# Side-chain replacements in a minibinder against 5-formyltetrahydrofolate cyclo-ligase

The target was 5-formyltetrahydrofolate cyclo-ligase from Oceanobacillus.

Target sequence: MNKQILRKNMIQQLNELSQDRRKSIQSKQQHLLFHSHLWKNSLTIGITVSKGFEWDTKQIIQQGWKENKVIAVPKCNPIDKTMTYRQITSFEQLEVVYAGIEEPIMEHTSPLENELLGLCIVPGIVFDKNGYRIGFGGGYYDRILPSIQAPTLSICSEVQIISSIPKESHDLSVDYLLTETRIYGS

Starting binder: RSEEVKKFQAWLNDLMQSGMSKEEIKKILKEKIKELDEKLKKGEKVEVQMKLAKLFYEVNFEKSK

In silico complex, binder last:
Amino acid sequence: MNKQILRKNMIQQLNELSQDRRKSIQSKQQHLLFHSHLWKNSLTIGITVSKGFEWDTKQIIQQGWKENKVIAVPKCNPIDKTMTYRQITSFEQLEVVYAGIEEPIMEHTSPLENELLGLCIVPGIVFDKNGYRIGFGGGYYDRILPSIQAPTLSICSEVQIISSIPKESHDLSVDYLLTETRIYGS
Amino acid sequence: RSEEVKKFQAWLNDLMQSGMSKEEIKKILKEKIKELDEKLKKGEKVEVQMKLAKLFYEVNFEKSK
Repeated sequence: MNKQILRKNMIQQLNELSQDRRKSIQSKQQHLLFHSHLWKNSLTIGITVSKGFEWDTKQIIQQGWKENKVIAVPKCNPIDKTMTYRQITSFEQLEVVYAGIEEPIMEHTSPLENELLGLCIVPGIVFDKNGYRIGFGGGYYDRILPSIQAPTLSICSEVQIISSIPKESHDLSVDYLLTETRIYGS
Repeated sequence: RSEEVKKFQAWLNDLMQSGMSKEEIKKILKEKIKELDEKLKKGEKVEVQMKLAKLFYEVNFEKSK
């Protein structure tokens, strides 16, 4: 199965969810996350700023701040496809860079070394039960995951999990999948 | 190694959720940083724990947000 077809079909399916169903799914995801040992045992959270069809991460970021956690979000270098995590303490420290993507403003934020992350929340569109994922196509997370010692977790819905992701030799899995019903992983 | 860092992260998070005053938390963090510094001098591998403790001290007690 072509990754691009799987990506497009899943985005369409997610966009067709009613606002009430999205709210219900997100509420259950967040309840499971905030009551998990993965969340409770971490001080520093690496997480993306969501957009569009993605599950809302701004509520998760706000909860982290409320609990006095350090929140770091990625700034991407599109030339070499690397990412740097940078601390944010306010959404005012974000700027829109391209296609509605929000990234930290360099001069208003401080970098956070990958080794200091306590939990890394990794975005994706389609997943399998082994923790492989289809992302947005840039390969950013497959490049950074080897340097992440913290648990890696993707937040998704049960509908985003398929039997098997078409894999390439460079693809890396995440440790956990968190859905509206449970946390999968070892 | 990774388990020691996870335990340390959990300890820091519990400290901040403890309900103690900022003054008491600051004192406990200062004492922990001193303890970690002594462990580093003895060659113990606690560089990440030290960086975390210092990060948390700086974020909470050197610049208000």

All structures and binding outcomes here were computed rather than measured.

## 1. Gln9 to Arg, Asn60 to Met

When these replacements were modeled, the complex was stabilized, and the mutant became the parent sequence. Gln9, in the binder's first helix, had hydrogen-bonded to target Leu43, Thr44 and Leu116. Arg9 instead bonded to the backbone of target Glu115, Leu116 and Leu117, where a helix ends and free carbonyls would suit a positive charge. Position 60 made no steady contact before or after, so arginine was the likelier contributor, though it was not tested alone.

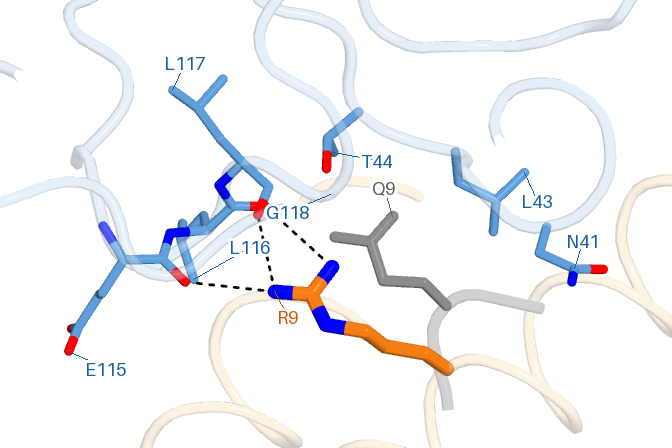
Gln9 to Arg near target Glu115, Leu116 and Leu117, with the old side chain gray, the new one orange and target residues blue. Each close-up shows one of several predicted models, with close polar atoms joined by dashes; some don't hold up in repeat predictions, and the text doesn't count them.

## 2. Arg9 to His, Val59 to Leu, Lys63 to Ala

This mutant was predicted to engage the target less well, and the parent sequence stayed. His9, shorter and mostly uncharged, only grazed the backbone that arginine had bonded to, which probably explained the loss. In the binder's third helix, position 59 remained marginal, and Ala63 gave up only faint contacts.

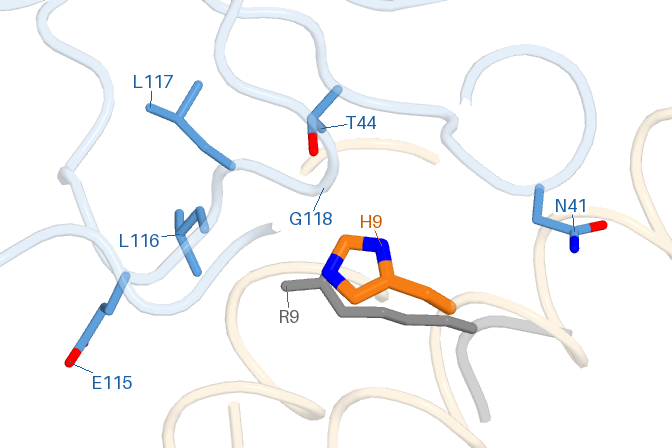
Arg9 to His beside target Glu115, Leu116 and Leu117.

## 3. Leu52 to Asp, Leu55 to Pro

In the prediction, this mutant bound far less strongly than the parent sequence and was discarded. No reliable binding position emerged. Both leucines belonged to the third helix, with Leu52 resting against target Leu116, and Leu55 against target Val70 and Leu112. A charge on that greasy surface or a proline in mid-helix could each have been responsible.

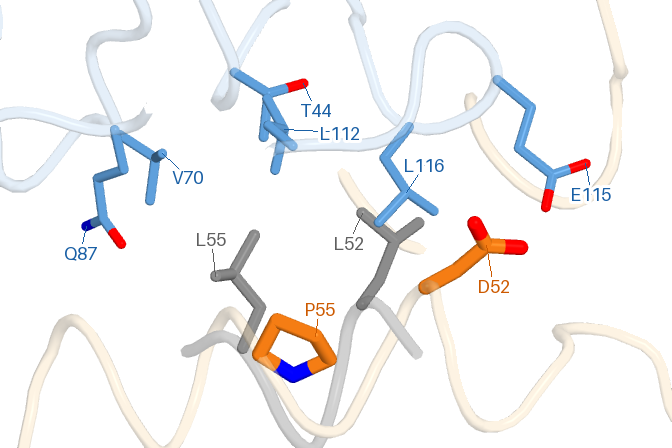
Leu52 to Asp and Leu55 to Pro, overlaid on the parent pose near target Val70, Leu112 and Leu116.

## 4. Arg1 to Glu, Asn13 to Arg, Val48 to Ile

These replacements left the predicted hold about as it was and were not kept. Glu1, at the binder's tip, reached target Gln149, and Ile48, in the third helix, leaned on target Glu115. In the first helix, Arg13 lay against target Asn41 and Leu43 but lost asparagine's bond to the target Lys40 backbone. Binder Gln17 took over that bond, releasing target Glu67. Gains and losses may have canceled.

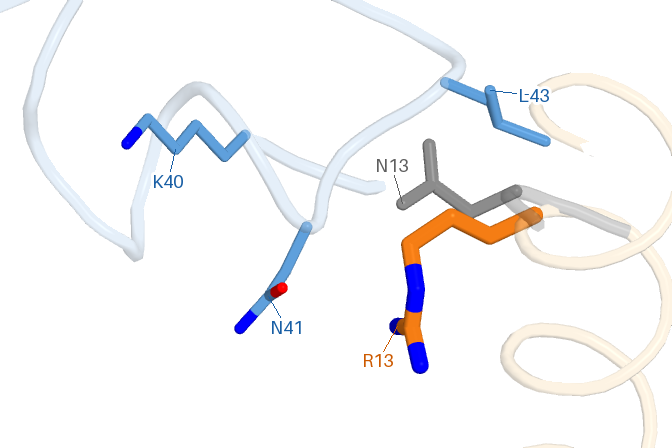
Asn13 to Arg beside target Lys40, Asn41 and Leu43.

## 5. Val48 to Ala, Leu55 to Phe

Following these replacements, the binder was expected to bind much less tightly, so both were dropped. The model found no convincing placement. Val48 had only brushed target Glu115 and Leu116, so suspicion fell more on the bulky ring replacing Leu55 against target Val70 and Leu112.

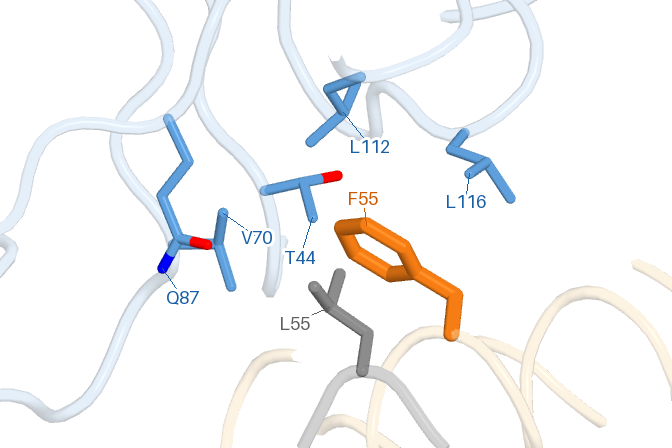
Leu55 to Phe near target Val70, Leu112 and Leu116.

## 6. Leu55 to Phe, Lys63 to Gln

Modeling this pair showed a greatly destabilized complex, and the parent sequence stood. Phe55 touched target Val70, Leu112 and also Leu116, but binder Asn13 lost its bond to target Lys40. Gln63 surrendered only light contacts. Since this mutant and the previous one shared Phe55, the ring probably fitted poorly, despite touching more of the target.

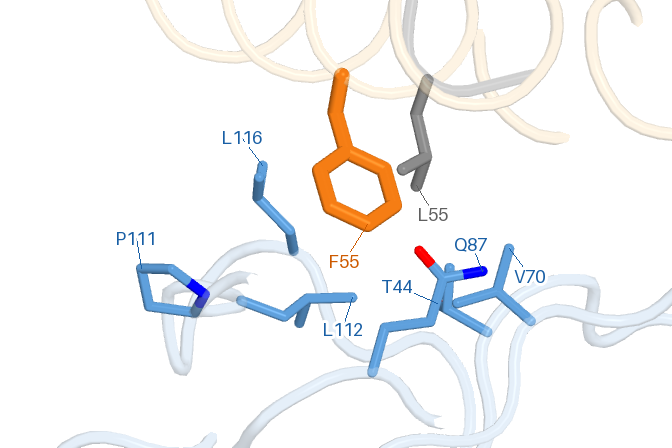
Leu55 to Phe among target Val70, Leu112 and Leu116.

## 7. Met16 to Tyr, Gln17 to Leu

With these replacements, predicted engagement was severely impaired, and neither was retained. Both sat in the first helix. Met16 had covered target Leu43, whereas Tyr16 lay against target Asn68 and bonded to the Glu67 backbone. Leu17 could not keep glutamine's side-chain bond to that backbone. The new tyrosine bond apparently did not repay those losses.

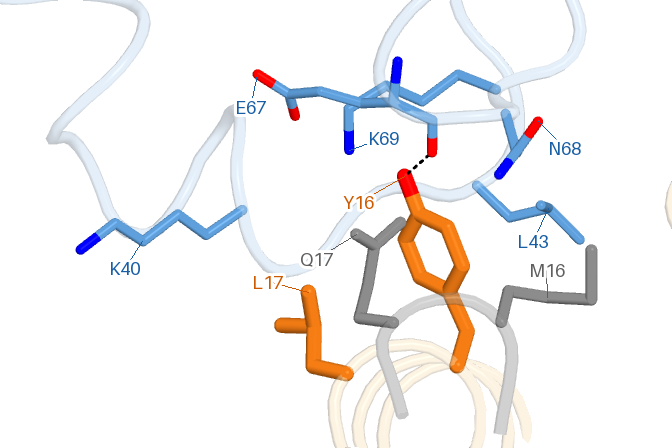
Met16 to Tyr and Gln17 to Leu near target Leu43, Glu67 and Asn68.

## 8. Phe56 to Gln, Val59 to Ser, Lys63 to Ile

This mutant was computed to bind about as strongly as the parent sequence, which remained in place. Phe56, in the third helix, had covered target Leu43, Thr44 and Val70, while Gln56 bonded to the target Asn68 backbone. Ser59 stayed marginal, and Ile63 settled against target Trp65 and Thr89. These new contacts may have compensated for the missing ring.

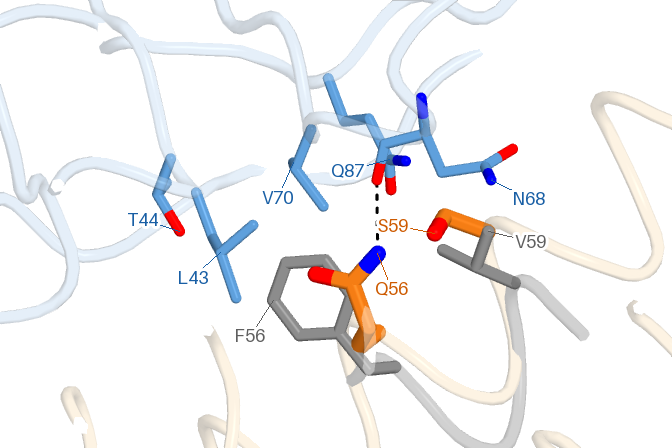
Phe56 to Gln and Val59 to Ser near target Leu43, Asn68 and Val70.

## 9. Gln17 to Thr, Leu55 to Asn, Val59 to His

This set left the modeled hold much looser and was rejected. Thr17 lost the bond to target Glu67. Asn55 traded hydrophobic contact with target Val70 and Leu112 for a hydrogen bond to target Gln87, and His59 bonded to the target Lys69 backbone. The polar contacts were plausibly a poor substitute for a buried leucine.

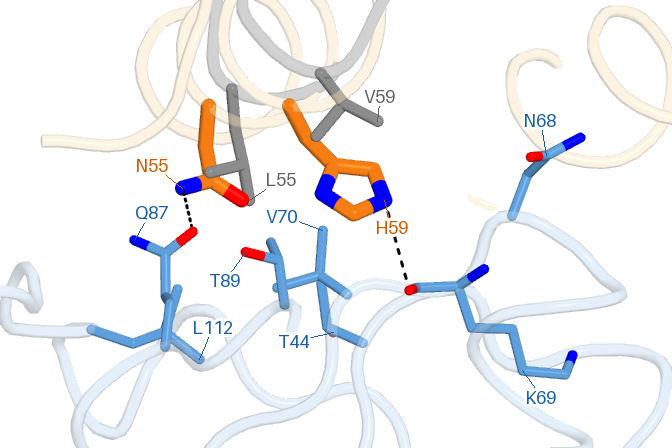
Leu55 to Asn and Val59 to His near target Lys69, Val70, Gln87 and Leu112.

## 10. Asn13 to Arg, Lys22 to Ala, Lys39 to Met

After these replacements, tighter binding was predicted, and the mutant became the parent sequence. Arg13 again lay along target Asn41 and Leu43, while binder Gln17 switched from target Glu67 to Lys40. Positions 22 and 39, in the second helix, had no steady target contact. Arg13 had also appeared in the neutral fourth mutant, so contacts alone did not explain the gain.

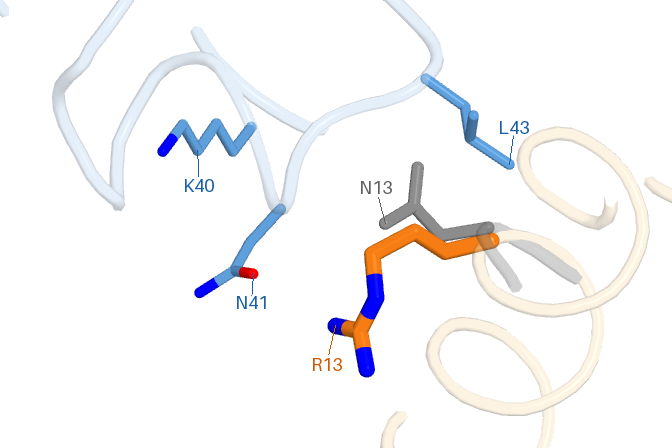
Asn13 to Arg alongside target Lys40, Asn41 and Leu43.

## 11. Arg1 to Glu, Met20 to Tyr, Gln49 to Pro

Once these were modeled, the complex was strongly destabilized, and the mutant was set aside. Glu1 skimmed target Gln149, and positions 20 and 49 made no steady contact before or after. Yet the binder shifted, and its Gln17 released target Lys40. Proline may have distorted the third helix, although the contacts identified no cause.

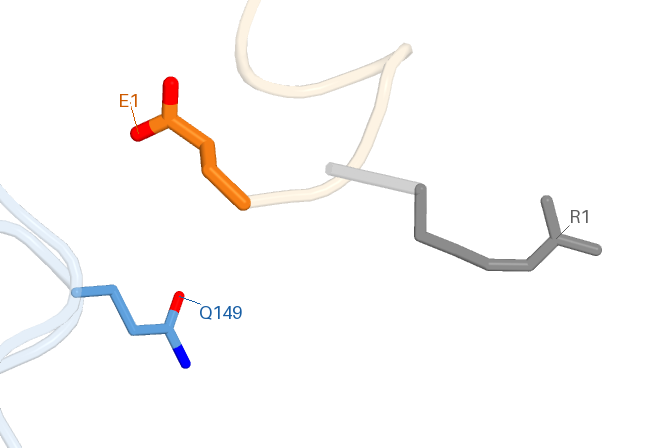
Arg1 to Glu near target Gln149, with the old binder overlaid on the new pose.

## 12. Arg13 to His, Val48 to Ile, Lys63 to Thr

On taking these replacements, the binder was predicted to engage far more weakly, so the parent sequence stayed. His13 bonded to the target Lys40 backbone, but its contact with target Asn41 and binder Gln17's bond to Lys40 were gone. Thr63 lost a hydrogen bond that lysine had by then formed with target Asn68. Ile48 touched as lightly as valine, making positions 13 and 63 the likelier causes.

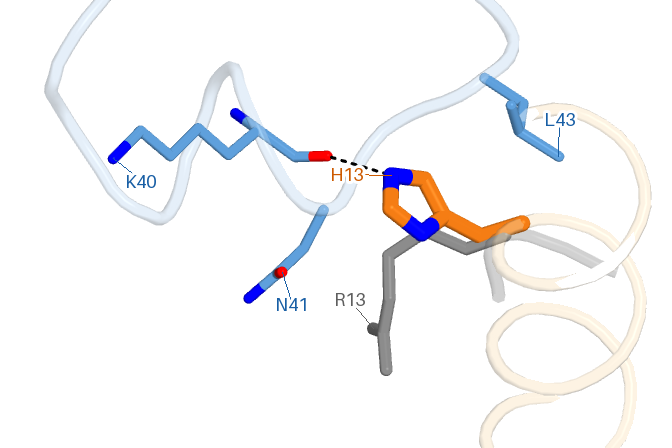
Arg13 to His beside target Lys40, Asn41 and Leu43.

## 13. Gln17 to Asn, Val48 to Ile

This mutant roughly matched the parent sequence in predicted strength and was not adopted. The shorter Asn17 lost the bond to target Lys40, while Ile48 pressed closer to target Glu115. Either both effects were small or they offset each other.

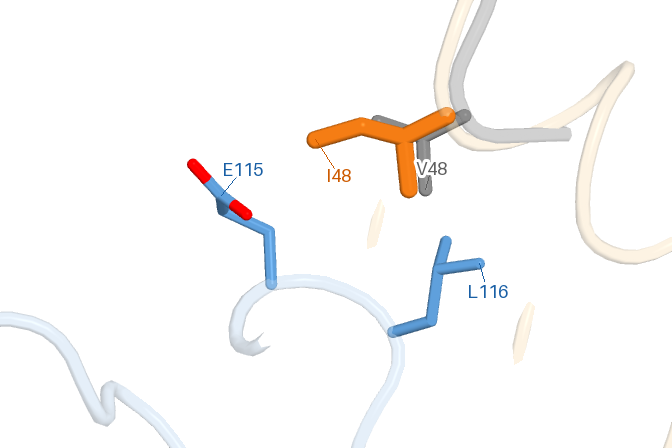
Val48 to Ile beside target Glu115 and Leu116.

## 14. Lys51 to Phe, Leu55 to Met, Val59 to Phe

These third-helix replacements loosened the predicted hold greatly and were discarded. Phe51 touched target Leu112 and Leu116 but forfeited lysine's salt bridges to target Glu113 and Glu115. Met55 kept leucine's partners and added target Gln87, while Phe59 reached target Trp65, Asn68 and Thr89. The extra packing seemingly could not replace the charge pairing, though a poor fit at 55 was also possible.

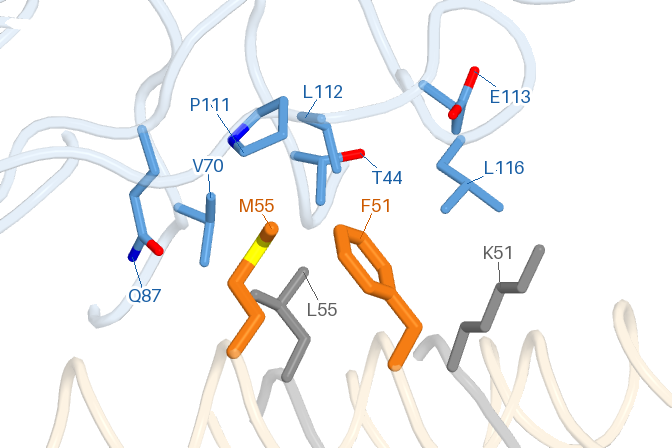
Lys51 to Phe and Leu55 to Met near target Val70, Leu112, Glu113 and Leu116.

## 15. Arg1 to Met, Lys42 to Arg, Phe61 to Lys

Following this combination, the binder was expected to bind more tightly, and it was kept. Met1 formed a backbone hydrogen bond with target Gln149, where Arg1 had made no steady contact. Positions 42 and 61 stayed clear of the target. A backbone bond does not require methionine, so the source of the gain remained uncertain.

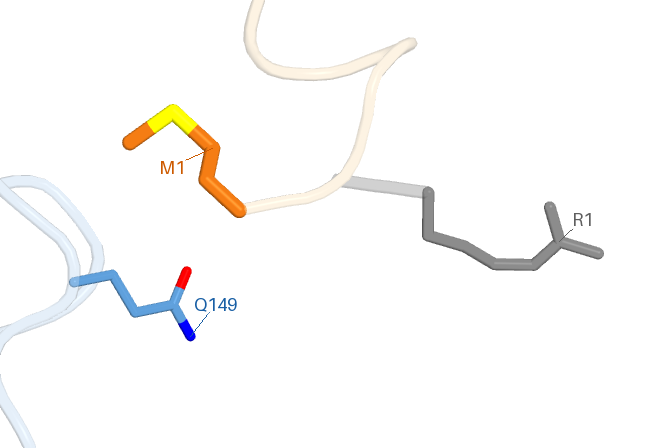
Arg1 to Met near target Gln149, with the old binder overlaid on the new pose.

## The overall best design

The fifteenth mutant was the best, with far better predicted binding than the start and a confidently modeled interface. It carried Met1, Arg9, Arg13, Ala22, Met39, Arg42, Met60 and Lys61.

Final binder: MSEEVKKFRAWLRDLMQSGMSAEEIKKILKEKIKELDEMLKRGEKVEVQMKLAKLFYEVMKEKSK

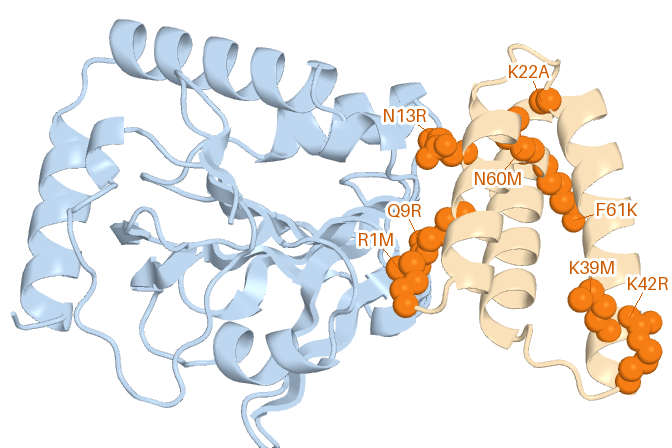
The final complex, with the target pale blue, the binder pale orange and side chains that differ from the start as orange spheres.

## What the target wants from a binder

The predictions favored hydrophobic cover for target Leu43, Val70, Leu112 and Leu116, supplied by binder Leu12, Met16, Leu52, Leu55 and Phe56. Every mutant that replaced Leu55 fared far worse, always alongside other changes, whereas Phe56 could be exchanged in one combination.

Around that patch, they favored long, positively charged binder side chains: Arg9 for the backbone of target residues 115 to 117, Lys51 for target Glu113 and Glu115, and, less certainly, Arg13 along target Asn41 and Leu43. Binder Gln17 and Lys63 added peripheral hydrogen bonds, and position 48 accepted valine or isoleucine.

The predictions argued against proline in the third helix, aspartate at 52, histidine at 9 or 13, and aromatic rings at 16, 51 or 55, although none was tested alone. New contacts elsewhere seldom made up for disturbing the leucines or charge pairs.